Tuning a helical minibinder against a transcriptional regulator from Bacilli

The starting design was a 63-residue minibinder that laid two helices, joined by a loop, against a transcriptional regulator from Bacilli (possibly a single domain of it). All structures and outcomes here were computed, and none was measured in an experiment.

Target sequence: MILYKLGSIRTNNFNDPEIMKKIGSMWENVFNKYDIENANMYAVYEEYESDYKGDYTLSLYTTKEYDADTIEVSLNDMTLYRCENREEIPKVWAKIWEDEEQNIIERKYDRDFEQYNSDNTINILISTK

Starting binder: MTKRERIEEALEQYQRSFSRLEEFVMKKRGSRSDEEIERILNMMQSIFQNAFQPIVELLKEEQ

The two are predicted to dock like this:
């Protein structure tokens, strides 16, 4: 499928003191610039420097066509972790990292996705070997 | 700075940043339904929580 990039930031979860400000500013810009009502939206974790400790690019994408940078992706071979609501997101990410540490999954670190469903559930799609 | 202090600071930054963004969305909601607003806030909160969770894992390693 084709995704259109609405905004992005470069950050690091462990050593960027501006990460929360960057995320907030990115969302404000996207919300102001684009009509995202009923749009199919994705958060994409990409351009990993290394593993979860390294720098990465966080981007917001949509399936709605804009004059913007694009990626073409397939989600068929990804490992799915489902969140029933936003309160589950931290628990699900903790399980992903635990599964990785226990070698239950082996991550590729190319692109990982958060898919925001219309029923307020969230699919976290992890690229695995 | 200790790992505990880093986590407390991250929690405070997360709370301030998300609250500010939530107020921004509510101010500019227009005619959007409550369901669409909730969907937007879920997307926004998800990304903040991802940035926060690696710091929580640092605390687990300390224990």
């Amino acid at each position: 499928m084709i995704l259109y990039k609405l905004g992005s930031i470069r950050t690091n979860n462990f050593n960027d003191p501006e990460i929360m400000k960057k995320i907030g500013s990115m969302w404000e810009n996207v919300f102001n610039k684009y009509d995202i009502e009923n749009a199919n939206m994705y958060a994409v974790y990409e351009e990993y420097e290394s593993d979860y400790k390294g720098d990465y690019t966080l981007s917001l994408y949509t399936t709605k066509e804009y004059d913007a940078d694009t990626i073409e992706v397939s989600l068929n071979d990804m490992t799915l972790y489902r969140c029933e609501n936003r309160e589950e997101i931290p628990k699900v990410w903790a399980k992903i990292w635990e599964d990785e540490e226990q070698n239950i999954i082996e991550r590729k670190y190319d692109r990982d996705f958060e898919q925001y469903n219309s029923d307020n559930t969230i699919n976290i799609l992890i690229s695995t070997k | 700075m200790t790992k505990r202090e880093r986590i407390e600071e991250a929690l405070e930054q997360y709370q301030r940043s998300f609250s500010r963004l939530e107020e921004f969305v509510m101010k500019k909601r227009g005619s959007r339904s409550d369901e669409e607003i909730e969907r937007i806030l879920n997307m926004m909160q998800s990304i903040f929580q991802n940035a926060f969770q690696p710091i929580v894992e640092l605390l687990k390693e300390e224990q």

The first helix ran along target M20, W27, E28 and F31. The second shared much of that surface and also reached target R86, Y116, W93 and W97. Each variant was made from the best design so far, the current lead. Below, residues belong to the binder unless marked as the target's.

The first variant was R32->M, at a loop arginine resting on target F31. The predicted outcome was essentially unchanged affinity, so the starting design stayed. Methionine touched target F31 and E37, suggesting that a long neutral chain could stand in for arginine.

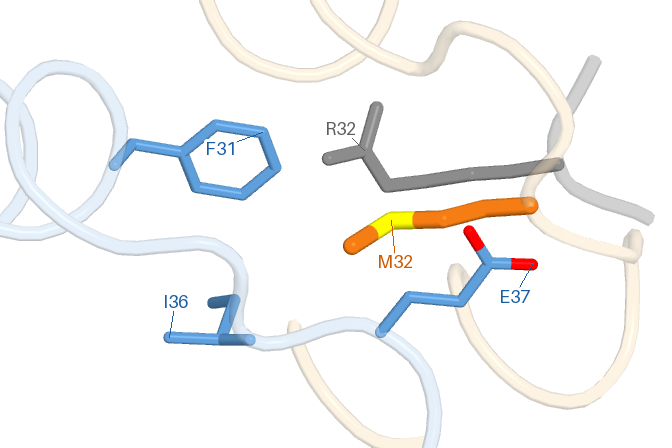
R32->M beside target F31, I36 and E37, with the old side chain gray, the new one orange and target residues blue. Throughout, dashed lines are the polar contacts of just the one model drawn; the text follows the consensus of the predictions, so the two can differ.

Next came L41->Y + M44->L + Q53->Y on the second helix. L41 had no lasting target contact, M44 lay against target W27 and F31, and Q53 against target P90 and W97. Swapped into the current lead, these edits severely impaired predicted binding. No reliable pose emerged, so contacts could not identify the cause.

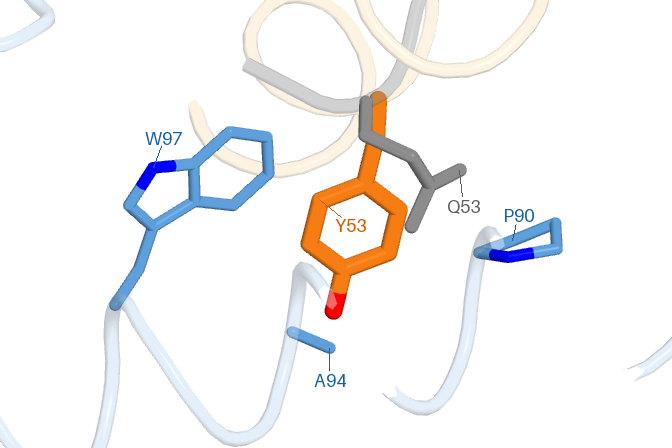
Q53->Y with target P90, A94 and W97.

M44->Y + Q45->L + E57->K replaced that same methionine, a glutamine hydrogen-bonded to target R86, and a glutamate lying on target W97. Against the current lead, modelled binding was far weaker, with no dependable pose. Tyrosine may have crowded the target's aromatic rings, but that edit was not tested alone.

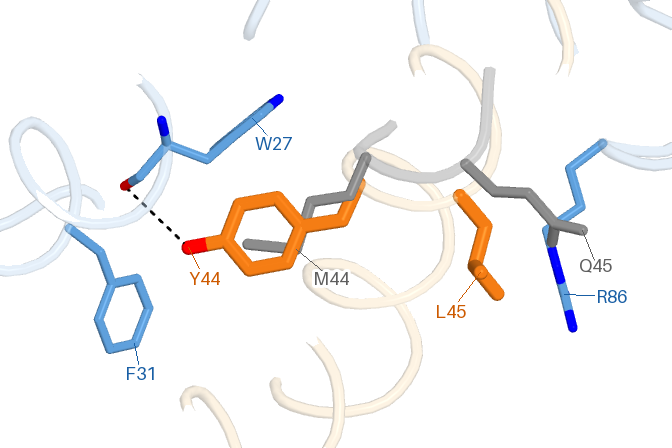
M44->Y + Q45->L with target W27, F31 and R86.

S46->F enlarged a serine that touched target Y116. The prediction was about the same affinity, and the edit was not kept. The ring reached target R86, I89, Y116 and I122, while E36 and R39 lost hydrogen bonds to the target backbone. Gains and losses may have cancelled.

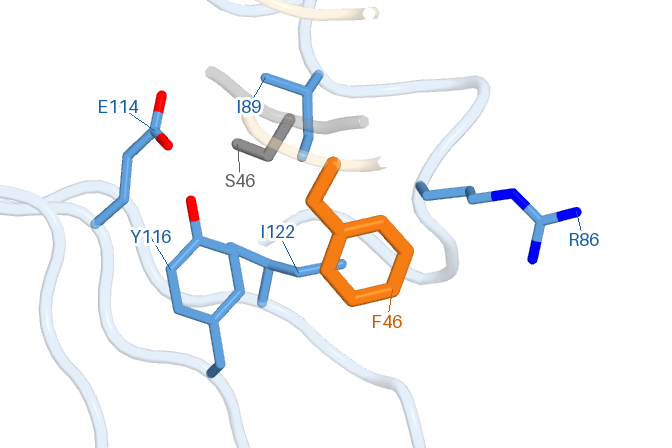
S46->F among target R86, I89, E114, Y116 and I122.

In R39->V + I40->E + E57->I, the arginine had bonded to the backbone of target A39, the isoleucine had sat against target F31 and I36, and the glutamate against target W97. The swap sharply reduced expected binding and left the pose uncertain. A charge at the hydrophobic position 40 was a plausible but unproven cause.

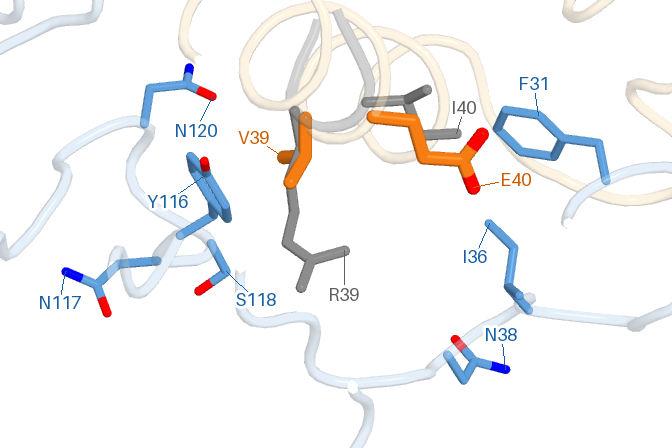
R39->V + I40->E near target F31, I36, N38 and Y116.

L21->I + M43->R + Q45->A involved both helices. L21 had contacted target W27 and E28, M43 target W27, M41 and Y116, and Q45 target R86. Compared with the current lead, predicted binding was far weaker. The binder could not be placed reliably, perhaps because burying arginine among those nonpolar groups is costly, though the other edits could have contributed.

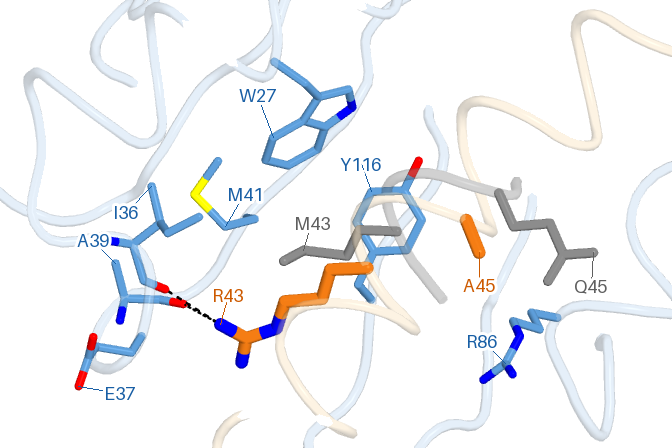
M43->R + Q45->A with target W27, M41, R86 and Y116.

S17->N changed a first-helix serine lying against target M20. The predicted outcome was a large gain of affinity, and this became the current lead. Asparagine touched both target M20 and K21, while Q45, I47 and N50 each gave up some packing. Its longer reach may have helped, although the contacts hardly explained so large a gain.

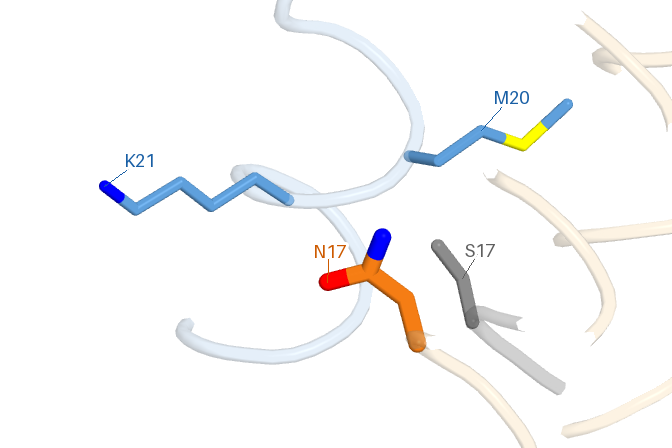
S17->N beside target M20 and K21.

L21->M + M43->V + Q49->N altered the leucine and methionine beside target W27, plus a glutamine that only grazed target R86, E87 and P90. Put into the current lead, the set greatly impaired modelled binding and gave no trustworthy pose. Both variants replacing L21 and M43 had fared poorly, hinting that one or both needed their original shape.

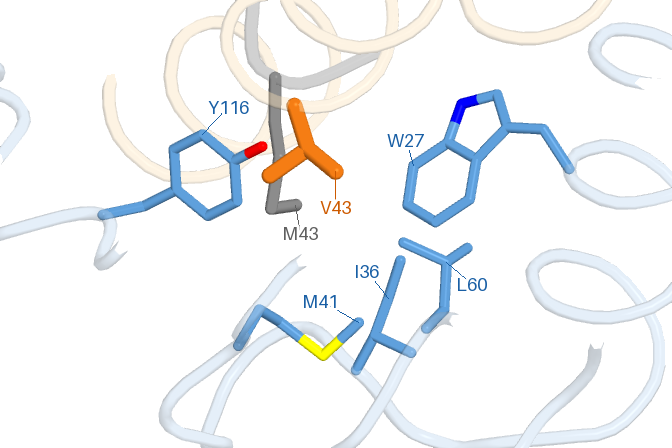
M43->V among target W27, I36, M41, L60 and Y116.

Y14->M replaced a first-helix tyrosine resting on target M20. Relative to the current lead, computed binding was weaker. Methionine still met target M20, but N17 lost its contact with target K21. A flexible chain may have supported this patch less well than a flat ring.

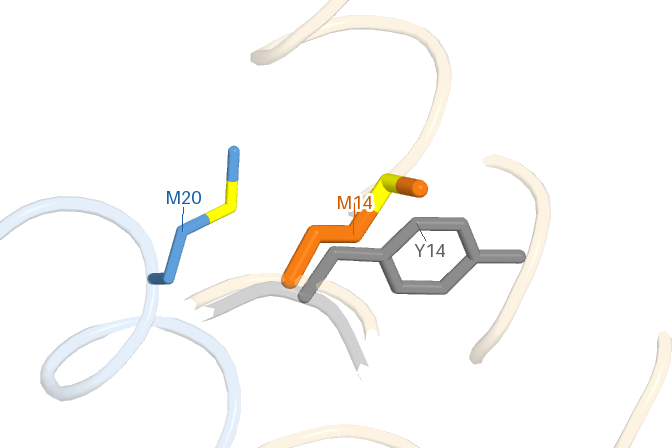
Y14->M next to target M20.

V25->F + K28->N + N42->Q changed a valine on target F31, a lysine hydrogen-bonded to target N32, and an asparagine bonded to target R86. The prediction was a loss of affinity. F25 reached target W27 as well as F31, and Q42 bonded to the backbone of target N120, but N28 merely brushed target F31 and L21 left target W27. The phenylalanine possibly displaced its neighbor, though the three effects could not be separated.

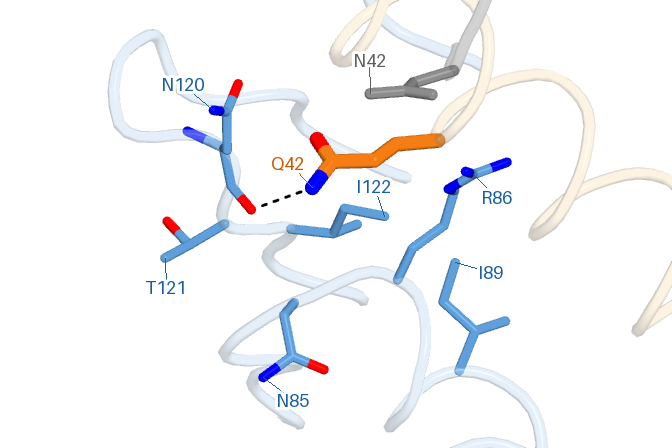
N42->Q with target R86, I89, N120 and I122.

Y14->L revisited the tyrosine on target M20. This swap strongly impaired predicted binding. Leucine kept that contact, and I47 and N50 even regained packing, so the contacts did not account for the drop. Together with the methionine result, it suggested that hydrophobicity alone could not replace tyrosine.

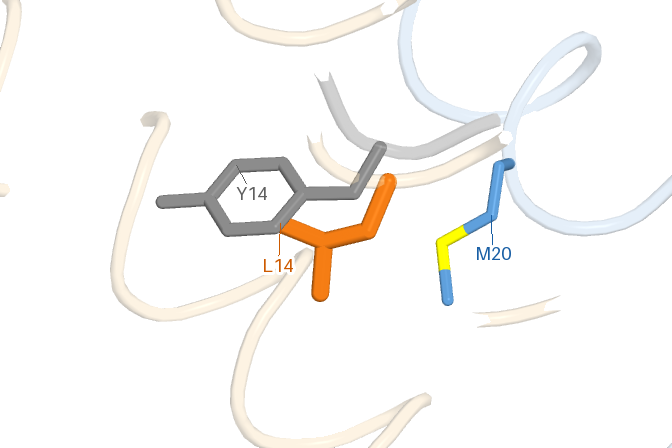
Y14->L next to target M20.

R20->N replaced a first-helix arginine that formed a salt bridge with target E28. Against the current lead, expected binding was weaker. Asparagine made no persistent target contact, and N50 lost hydrogen bonds to target Y45 and E114. Position 20 probably needed the length and positive charge to engage the glutamate.

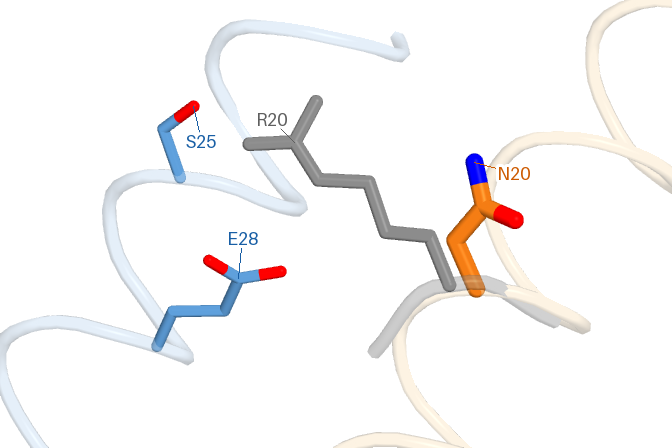
R20->N with target S25 and E28.

R39->Y changed an arginine early in the second helix, which in this lead leaned on target N38. The predicted outcome was a gain of affinity, and the edit joined N17 in the current lead. Tyrosine hydrogen-bonded to the backbone of target Y116 and lay against target S118, while N42 gained a bond to target N120 and S46 one to target E114. A rigid ring with a polar tip apparently helped seat this stretch of helix.

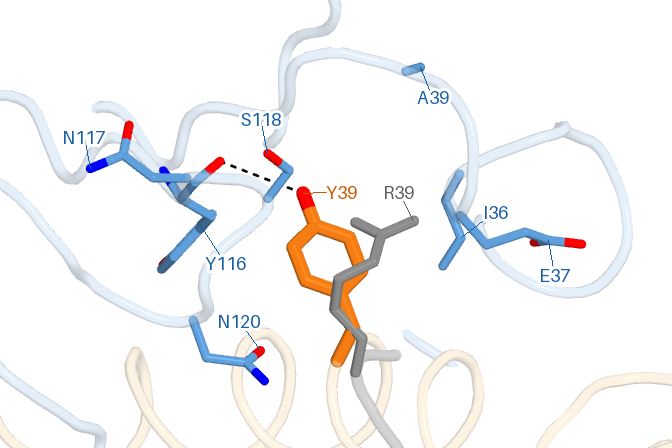
R39->Y among target E37, A39, Y116, S118 and N120.

N42->D put an acid in place of the amide bonded to target R86 and N120. In the current lead, it cut modelled binding sharply. Aspartate lost both bonds and scarcely reached target R86. Unlike asparagine, its side chain cannot donate a hydrogen bond, which may have mattered more than the nearby positive charge.

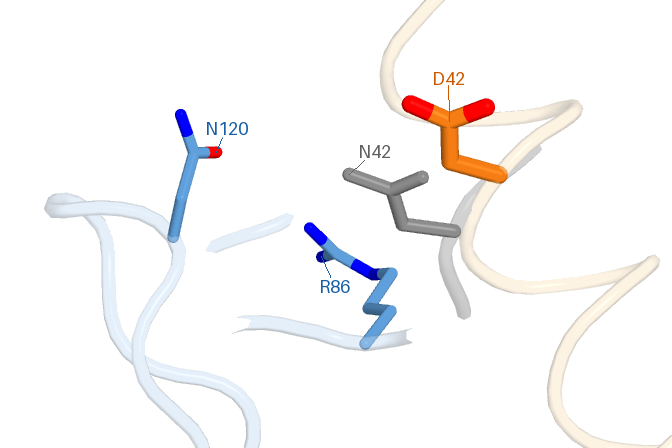
N42->D with target R86 and N120.

I55->R edited a second-helix position without a regular target contact. Versus the current lead, predicted binding was weaker. Arginine bonded to the backbone of target N13 and touched target F14, but N50 lost its own backbone bond to target N13, and N17 and Q49 lost packing. The new contacts may have come at the expense of better ones.

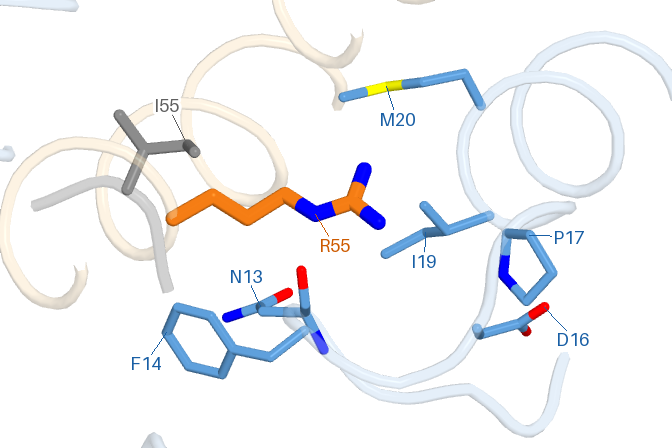
I55->R near target N13, F14, I19 and M20, with the old binder laid onto the new pose.

Q45->E charged the glutamine that hydrogen-bonded to target R86. The prediction was a large loss of affinity. Glutamate did form a salt bridge with target R86, but the bonds from Y39 to target Y116 and from S46 to target E114 disappeared. The new pairing perhaps pulled the helix away from that network.

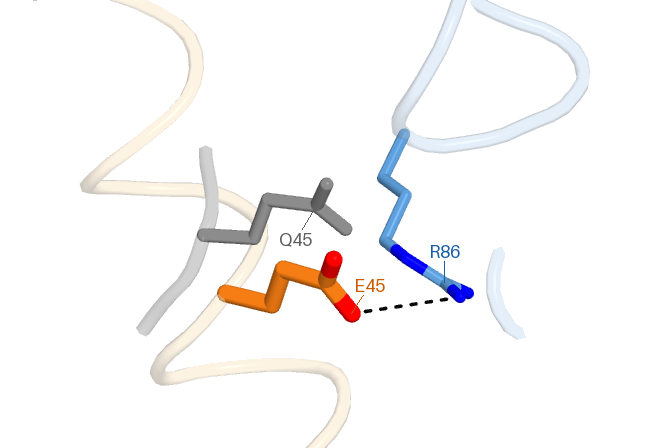
Q45->E beside target R86.

E38->D + I47->T + N50->S shortened three second-helix side chains. E38 had only skimmed target R86 and N120, I47 had nestled against target I23, W27 and L58, and N50 had contacted target N13, Y45 and W93. Together the edits boosted predicted binding, and all were carried forward. D38 made a salt bridge with target R86 and a hydrogen bond to target N120, T47 hydrogen-bonded to target W27, and S50 retained only the backbone bond to target N13. Well-placed polar contacts seemed to outweigh lost packing, though no single edit could be credited.

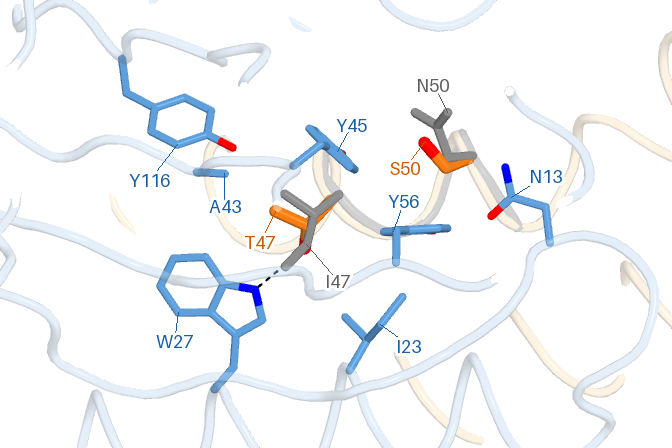
I47->T + N50->S with target N13, I23, W27 and Y45.

Y14->M + I55->R + E57->K changed the tyrosine on target M20, the isoleucine without a steady partner, and a glutamate by then resting on target F14. Against the current lead, computed binding was roughly equivalent, so the lead stayed. M14 still touched target M20, R55 bonded to the backbone of target N13, and K57 met target Y52 and W97 while pairing with target E101. Since the first two edits had each hurt an earlier lead, lysine may have compensated, but the background had changed too.

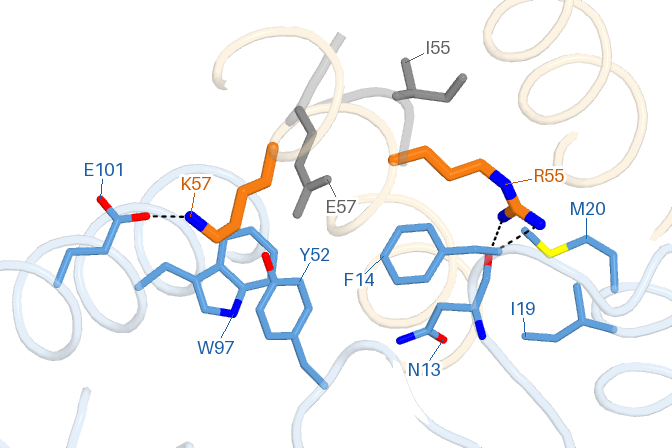
E57->K + I55->R with target N13, F14, Y52, W97 and E101.

In V25->I + M44->V + Q45->N, the valine had touched target F31, the methionine target W27 and F31, and the glutamine, only lightly, target R86. The predicted outcome was a large loss of affinity. The replacements kept those partners, but R32 left target F31 and traded its salt bridge with target E37 for one with target D35. Valine's shorter reach and lower helix propensity may have contributed, although M44 was never edited alone.

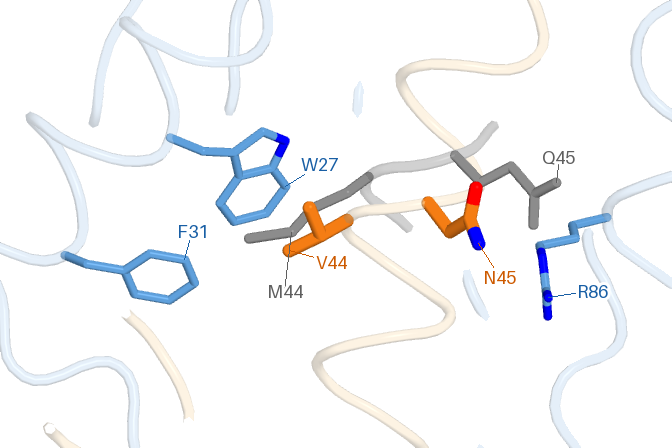
M44->V + Q45->N with target W27, F31 and R86.

The best design overall carried S17->N + E38->D + R39->Y + I47->T + N50->S. It was predicted to bind far better than the start, with a confidently modelled interface.

Final binder: MTKRERIEEALEQYQRNFSRLEEFVMKKRGSRSDEEIDYILNMMQSTFQSAFQPIVELLKEEQ

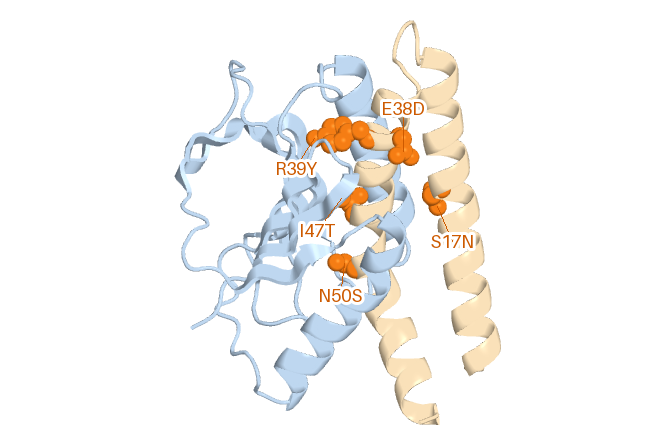
The whole final complex, with the target pale blue, the binder pale orange and side chains that differ from the start as orange spheres.

For this target, the predictions favored a hydrophobic core, with L21, F24, V25, I40, M43 and M44 around target W27 and F31, and Y14, F48, A51 and F52 around target M20. Single edits supported tyrosine at 14, asparagine at 17, arginine at 20 facing target E28, tyrosine at 39, and neutral amides over acids at 42 and 45. The short polar side chains D38, T47 and S50 were favored as a set.

The predictions argued against acids at 42 or 45 despite the nearby target R86, and against an aliphatic residue at 14 or arginine at 55 as lone edits. Every variant disturbing L21, I40, M43 or M44 also fared far worse, though always with other edits present. Extra contacts alone were no guarantee: the predictions favored keeping those core residues and fitting polar side chains around them.